Scientist: An arginine sits in a loop of our target, the T9SS type A sorting domain-containing protein from an unclassified Aureispira. The binder is an antibody Fv, numbered sequentially along its heavy chain (HC) and light chain (LC).

The target sequence is: MMDLSYELPEGLEKGQLVVTSTTGARMTQVALRNNVGQLTLNTKEWVSGIYFATLFCEGQEAKVFKIVIQK

The starting antibody is: VH: EVQLEESGPELVRPGTSVKISCKASGYTFTNSFTGWVKQRPGHGFEWIGDIRPGDGYTTNNEKFRGKAILTADTSSSTAYMQLSSLTSEDSAVYFCAREDGNSAPGHYWGQGTSVTVSS VL: DIVLTQAAFSNPVTLGASASISCRSSKSLVNGFGITYLYWYLQKPGQSPQLLIYQASNRASGAPDRFSGSGSGTDFTLRISRVEAEDVGVYYCAQIYIYPATFGGGTKLEIK

Computed backbone of the complex, before any changes:
């Protein structure tokens, strides 16, 4: 389990968080309905490695961060 | 080995519904997205949507709203797509594919299910 | 929706020669870390699509080493060195950067 805190760009109330592996395969996708919030990702089945969490707002990438899983 | 086995060809009448199955083996079905793609001659491929079977989360192409409903049965490791209100425009080959996060997306495909809508 | 544009036919090539297939995207497919979400598939007659290239330039497991991909942002190329008869089919580019995922119209490889 991994807890994330997020904040959308000013004036935006919704978005999508998409997490992909290094090959671009989608690990999970979460609809974000608040400007600021928290969510928990179930990472139990994820192998050790690098993942990219991309925040999409209005159909565009607003932010992307790297997630490192070490097991 | 990863395998996706789709149900057999369907010949159906306009206005009816059909349900296509995709049985998965060789991987953890519940945590992998299973995607569905339509292929018609002259129209290429159209992505319909996908489902994560463990919680039933779906991502759907707006073009198929009201046409395709995606479900899954985790006890049988089988994904389903129901097509409703069939017309000749729904005559196509339908593929399921694994979009699992630890392999490249669309690396594994079913063999395709032919749906023919005719009177 | 992101539109991917391909020519319907490749320039005809002889067996053993090189072929190139182009794909153009209506929007950049590169994320903030430089990851490119463009994919190449081959569909041989009567078969399911098979993945050849993921993320613009990485060869998928099982794809012959004569296939390579390149490109930047919106313009992408699949190259086939030493074309073989088994390479006949339709080549599709696809993107999974912004949903809905979309495909190019396909390019049929012609051997003369």

What surrounds that arginine?

Colleague: All the structures and binding effects here are computed predictions, not laboratory measurements. The arginine, target R26, forms salt bridges with HC D50 and E99. HC CDR-H3 follows the target's S21 to A25 loop, while LC side chains reach the strands carrying F52 and F56. Residues without a chain label belong to the target.

Scientist: Would LC N31->T + LC Y97->E bind less well than the parent sequence, the best design so far?

Colleague: Yes, it is predicted to bind less well. In the parent, LC N31 only grazes E61 and V64, but LC Y97 rests on F56 and hydrogen-bonds to E61. The variant has no reliable placement. Glutamate removes a ring and may repel E61, though the two replacements cannot be separated.

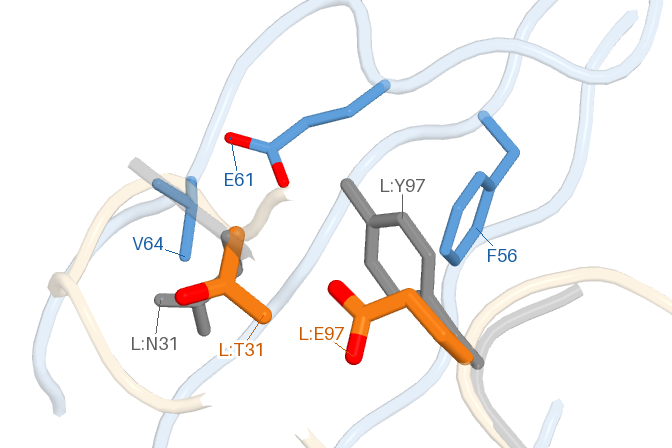
LC Y97->E + LC N31->T overlaid on the parent's pose near F56, E61 and V64, with old side chains gray, new ones orange and target residues blue. The close-ups each come from a single predicted structure, whose polar contacts are dashed; a bond that most other predictions lack is treated as absent in the text.

Scientist: Is HC P105->R + LC Y97->V better, worse or a tie?

Colleague: Worse, by prediction, and its docking is uncertain. HC P105 in CDR-H3 lies against G24 and A25, where a long, charged arginine may fit poorly. Valine at LC 97 cannot supply the hydrogen bond to E61. Either could be responsible.

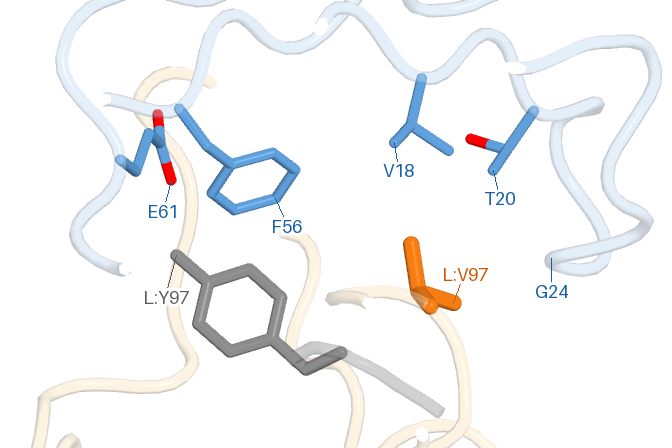
LC Y97->V with target V18, T20, G24, F56 and E61.

Scientist: True or false: LC Y37->F + LC Y99->P would outperform the parent sequence.

Colleague: False, the two are predicted to tie. Without its hydroxyl, LC F37 keeps G24 but loses T20. In CDR-L3, LC P99 gives up tyrosine's packing and hydrogen bond with R26 and settles against V18, Q29 and F56. The new packing may offset the losses, or those bonds may matter little.

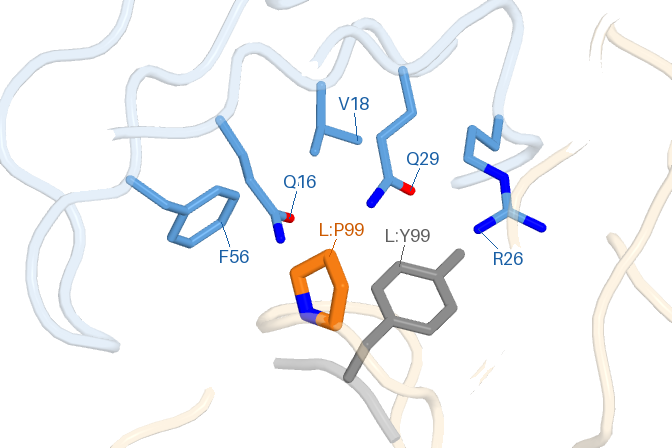
LC Y99->P with target Q16, V18, R26, Q29 and F56.

Scientist: Is LC Y37->F + LC Y97->N neutral for binding?

Colleague: No, it is predicted to be detrimental, with no dependable arrangement of the complex. Since LC Y37->F also appears in the tie, suspicion falls on LC N97. Asparagine can hydrogen-bond, but is probably too short to cover F56 and reach E61 as tyrosine does.

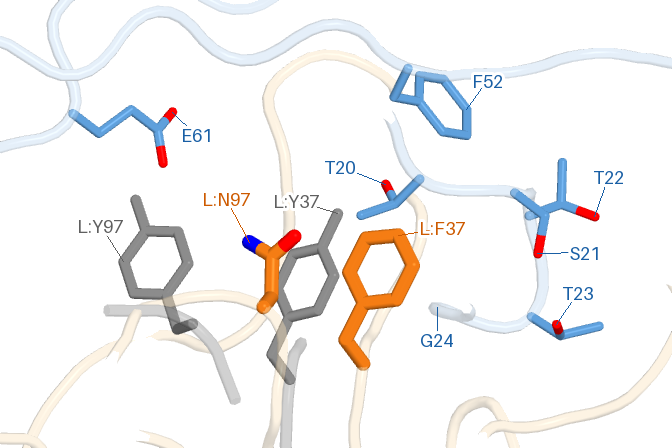
LC Y37->F + LC Y97->N with the target's T20 to G24 stretch, F52 and E61.

Scientist: Would LC F33->V + LC Q55->Y bind less well than the parent?

Colleague: Yes, weaker binding is expected, and the model cannot settle on a pose. LC F33 in CDR-L1 covers F52, V64, F65 and K66, a broad patch for valine to fill. LC Q55 in CDR-L2 hydrogen-bonds to the T22 backbone and touches T23, where tyrosine may be too bulky.

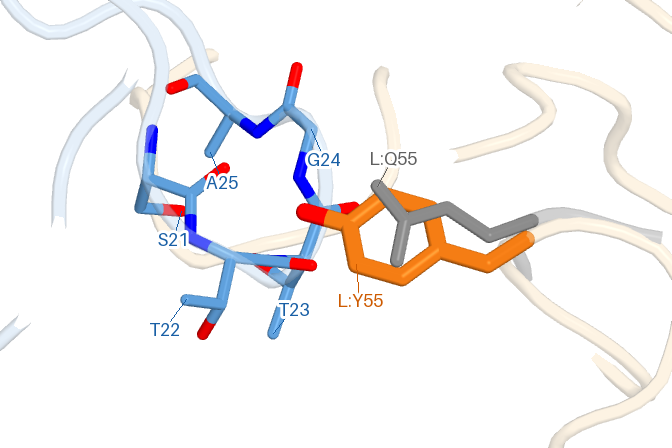
LC Q55->Y overlaid on the parent's pose beside target S21 to A25.

Scientist: How would you tag LC F33->G alone: better, worse or tie?

Colleague: The prediction is worse, with no trustworthy pose. Glycine removes the whole side chain from the F52, V64, F65 and K66 patch. As a single replacement, it shows that this position matters, probably because the ring buries nonpolar surface, although glycine may also loosen the loop.

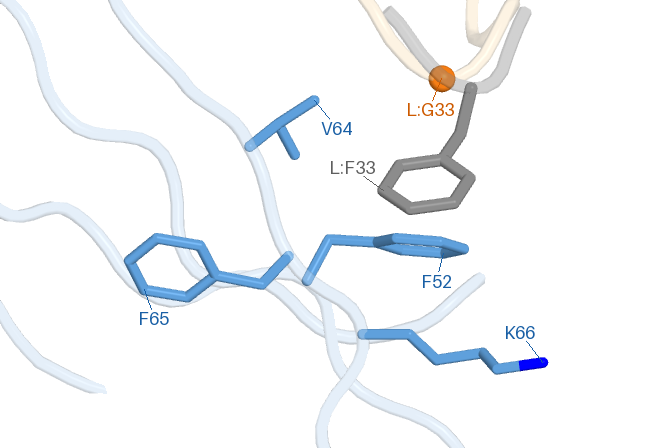
LC F33->G overlaid on the parent's pose near F52, V64, F65 and K66.

Scientist: True or false: HC N102->V + LC I98->V would beat the parent.

Colleague: False, it is predicted to underperform. In the parent, HC N102 touches V47, and LC I98 only brushes F56 and G59. The variant's placement is unreliable, and such modest contacts do not explain why.

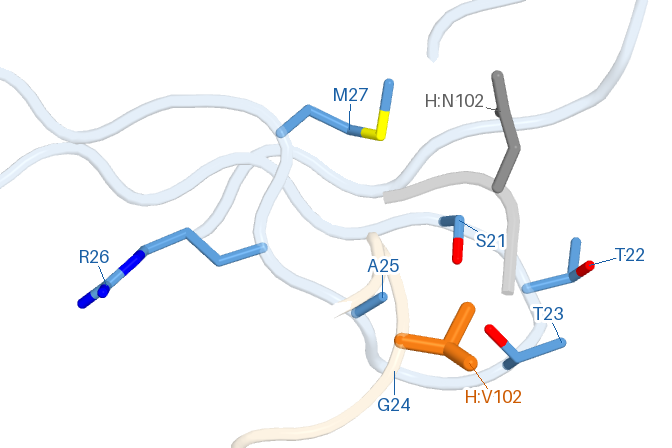
HC N102->V overlaid on the parent's pose beside target S21 to M27.

Scientist: Is HC E99->D + HC G101->Y a neutral change?

Colleague: Yes, neutral in the prediction. The shorter HC D99 still forms the salt bridge with R26. HC Y101 trades glycine's backbone hydrogen bond to S21 for packing against M27 and E45, while HC N102 leaves V47. Gains and losses seem to balance, so the parent stays.

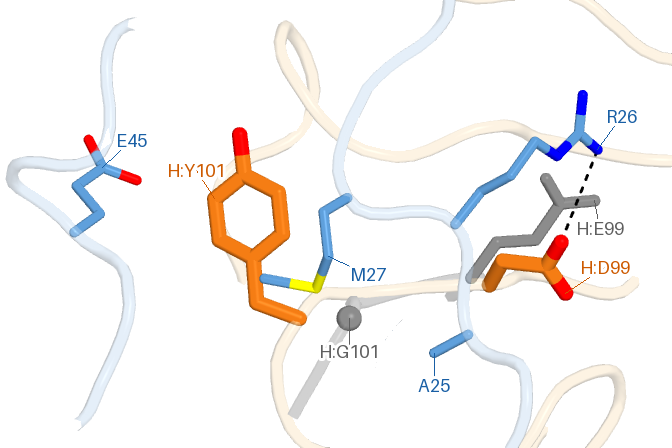
HC G101->Y + HC E99->D with target A25, R26, M27 and E45.

Scientist: Would HC Y57->F + HC D100->V bind less well?

Colleague: Yes, less well according to the model, which leaves its position in doubt. In the parent, HC Y57 in CDR-H2 leans on Q29 and HC D100 skims A25. Both replacements remove polar groups, but the contacts do not reveal which matters.

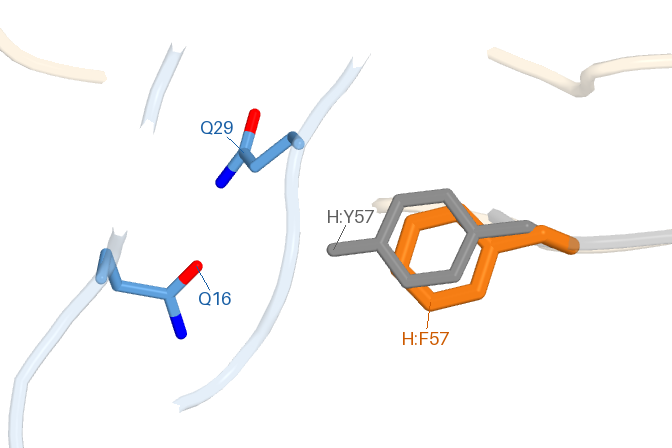
HC Y57->F overlaid on the parent's pose near Q16 and Q29.

Scientist: Better, worse or tie for HC A104->P + LC F33->Y?

Colleague: Better, as predicted binding goes, so this becomes the parent sequence. HC P104 sits against T23, which alanine hardly reached, and may stiffen CDR-H3. LC Y33 keeps the ring's packing and adds a hydrogen bond to the K66 backbone. Elsewhere, HC E99 gains A25, while HC N31 loses E45 and HC N102 loses V47. Neither replacement can take sole credit.

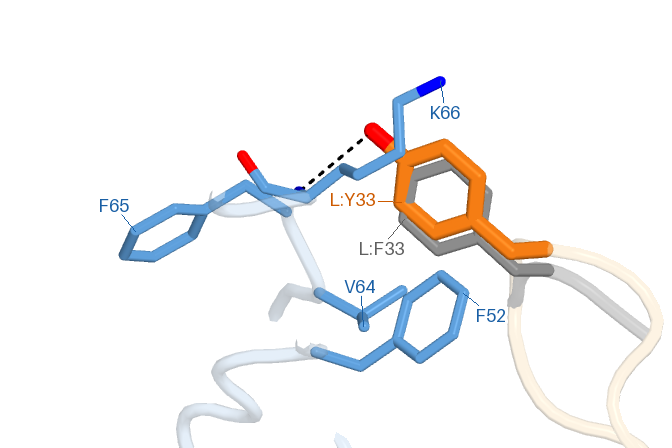
LC F33->Y with target F52, V64, F65 and K66.

Scientist: True or false: HC D100->H would outperform this parent.

Colleague: True, it is predicted to do so by a wide margin, and it is carried forward. Aspartate makes only glancing contact with A25 and R26, whereas histidine lies against M27. HC G101 also gains a backbone-to-backbone hydrogen bond with R26, and HC F33 reaches Q29. The gain belongs to this one replacement, perhaps because a flat ring suits methionine better than a carboxylate does and helps seat the loop.

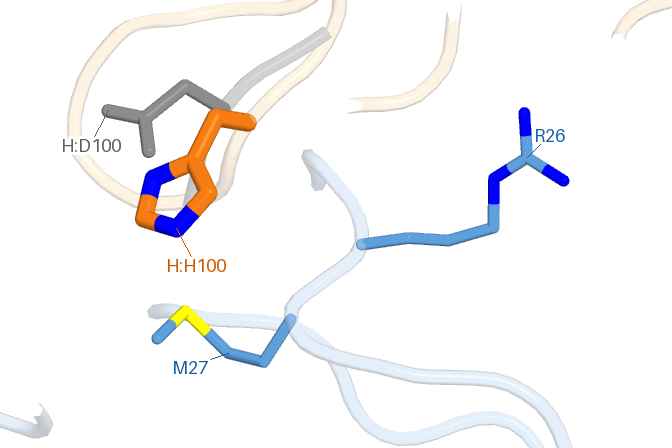
HC D100->H with target R26 and M27.

Scientist: Is HC P105->Y + LC Y97->F neutral?

Colleague: No, it is predicted to be highly detrimental, with no convincing pose. Tyrosine may crowd G24 and A25, where proline fits closely. Phenylalanine keeps a ring for F56 but lacks the hydroxyl for E61. As in the earlier variant at these positions, the effects are entangled.

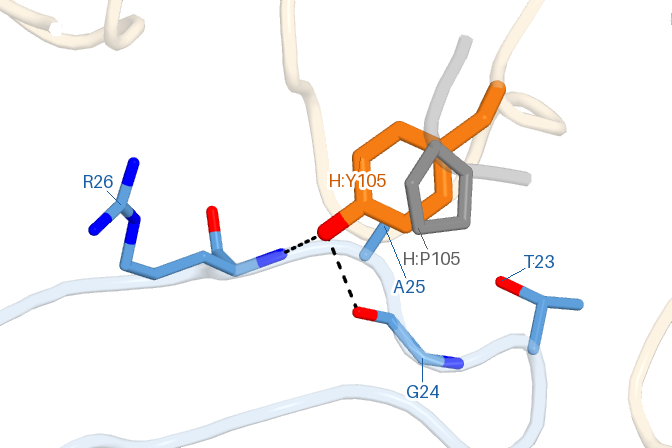
HC P105->Y with target T23, G24, A25 and R26.

Scientist: Would HC D50->E + HC R52->N bind less well than the parent?

Colleague: Yes, far less well in the prediction, and the docking becomes unreliable. In CDR-H2, HC D50 pairs with R26, and HC R52 hydrogen-bonds to T28 and the Q29 backbone. Glutamate keeps the charge but may misplace it, while asparagine probably lacks arginine's reach.

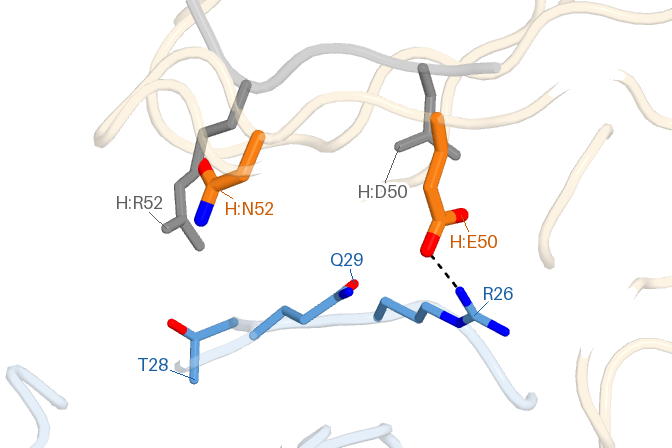
HC D50->E + HC R52->N with target R26, T28 and Q29.

Scientist: Which tag fits LC L29->V + LC I98->Y: better, worse or tie?

Colleague: Better, the model predicts, and both replacements join the parent sequence. LC 29 has no lasting target contact either way. LC Y98 rests on F56, as isoleucine does in the previous parent, but offers a broader aromatic face. LC Y37 regains its packing and hydrogen bond with T20, and LC Y97 reaches T54. The LC loops may sit better overall, through either replacement or both.

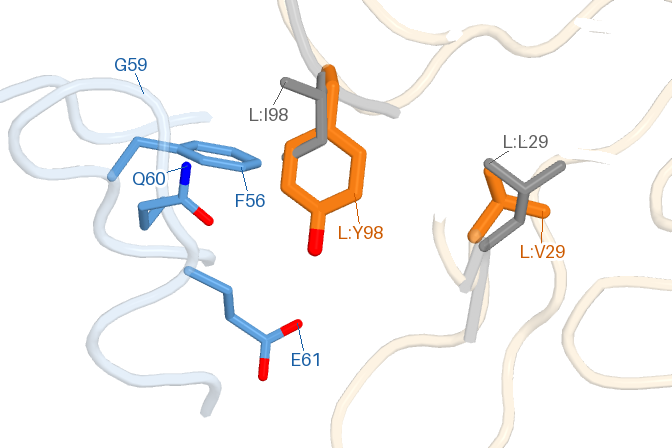
LC I98->Y + LC L29->V with target F56, G59, Q60 and E61.

Scientist: True or false: HC N102->D + LC Y37->F would outperform the parent.

Colleague: False, a tie is expected. Neither side chain at HC 102 holds a steady contact. LC F37 again loses T20 and keeps G24, while LC Y33 recovers a K66 backbone hydrogen bond that the current parent lacks. The LC Y37 hydroxyl looks dispensable.

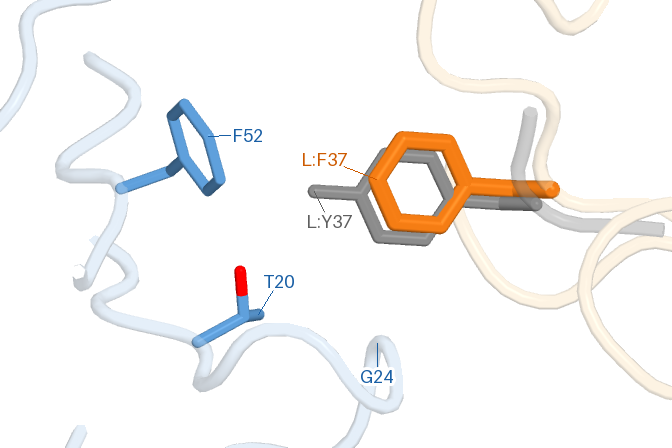
LC Y37->F with target T20, G24 and F52.

Scientist: Is HC S103->Y + LC Y33->D neutral for binding?

Colleague: No, the predicted loss is large, and no pose is well supported. HC S103 hydrogen-bonds to T23 through its backbone, and a bulky ring could disturb that close approach. LC D33 puts a small, charged group where a ring covers F52, V64 and F65. That fits the glycine result, though HC Y103 may contribute.

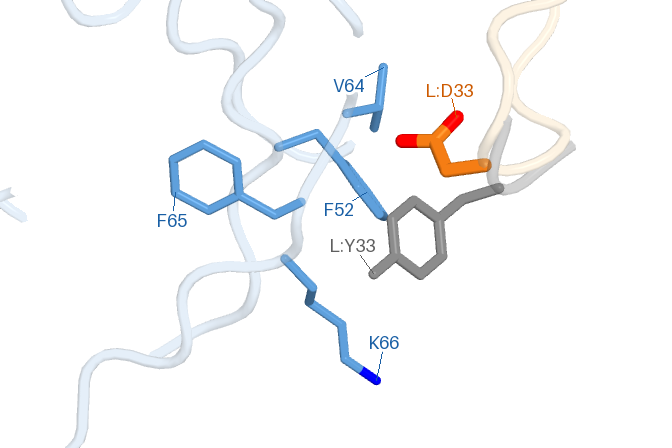
LC Y33->D overlaid on the parent's pose near F52, V64, F65 and K66.

Scientist: Would HC N102->D + LC V30->A bind less well?

Colleague: No, it is predicted to bind about as well, and the parent stays. HC 102 remains without a steady partner, and LC 30 just grazes E61 as valine or alanine. LC Y99 picks up hydrogen bonds to R26 and Q29, with no evident benefit.

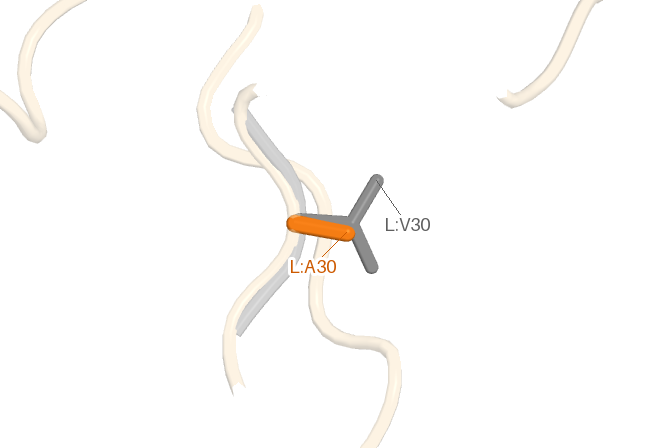
LC V30->A, with no target residue close enough to be drawn.

Scientist: Better, worse or tie for HC R52->Y + HC P104->A?

Colleague: Much worse, by prediction. HC Y52 loses arginine's hydrogen bonds to T28 and the Q29 backbone and only skims M27. HC A104 loosens the contact with T23, and HC Y57 loses a hydrogen bond to Q29. LC Y99 gains one to R26, which evidently does not compensate. HC R52 looks important, but undoing the proline may also cost something.

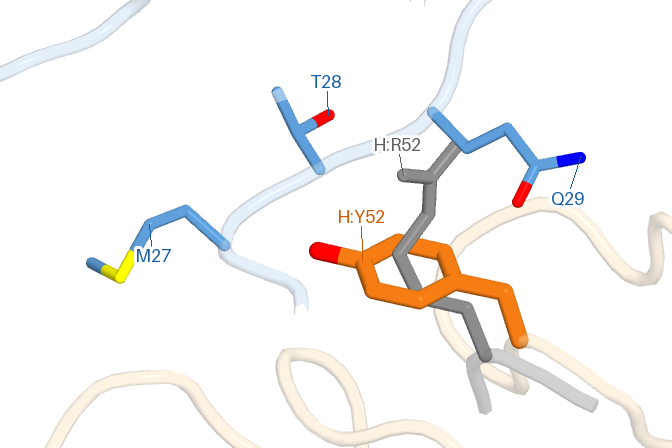
HC R52->Y with target M27, T28 and Q29.

Scientist: Which design comes out best overall?

Colleague: The one carrying HC D100->H + HC A104->P + LC L29->V + LC F33->Y + LC I98->Y. It is predicted to bind far better than the start, with a confidently modelled interface.

Its sequence is: VH: EVQLEESGPELVRPGTSVKISCKASGYTFTNSFTGWVKQRPGHGFEWIGDIRPGDGYTTNNEKFRGKAILTADTSSSTAYMQLSSLTSEDSAVYFCAREHGNSPPGHYWGQGTSVTVSS VL: DIVLTQAAFSNPVTLGASASISCRSSKSVVNGYGITYLYWYLQKPGQSPQLLIYQASNRASGAPDRFSGSGSGTDFTLRISRVEAEDVGVYYCAQIYYYPATFGGGTKLEIK

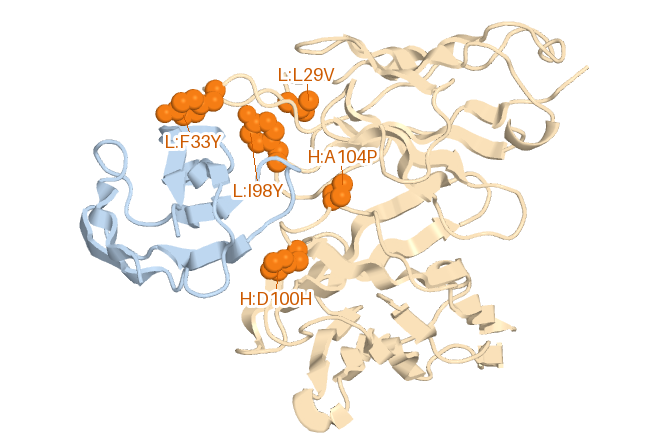
The whole final complex, with the target pale blue, the binder pale orange and side chains that differ from the start as orange spheres.

Scientist: So what does this target want from a binder?

Colleague: The predictions favor acids around R26: aspartate at HC 50, and glutamate or aspartate at HC 99. They favor arginine at HC 52 for T28 and Q29, with HC F33 and Y57 alongside. Histidine at HC 100, against M27, is the clearest single gain. Along the T23 to A25 stretch, they favor compact residues: HC S103, P104 and P105.

On the LC side, they favor an aromatic ring at 33 over F52, V64, F65 and K66, tyrosine at 97 between F56 and E61, and probably tyrosine at 98 against F56. There appears to be latitude at LC 30 and LC 99, and room for LC F37 or HC D102.

They argue against small or acidic residues at LC 33, replacing LC Y97 or HC R52, and adding bulk at HC 103, HC 105 or LC 55. Most of those warnings come from paired replacements, so the blame on any one position remains an inference.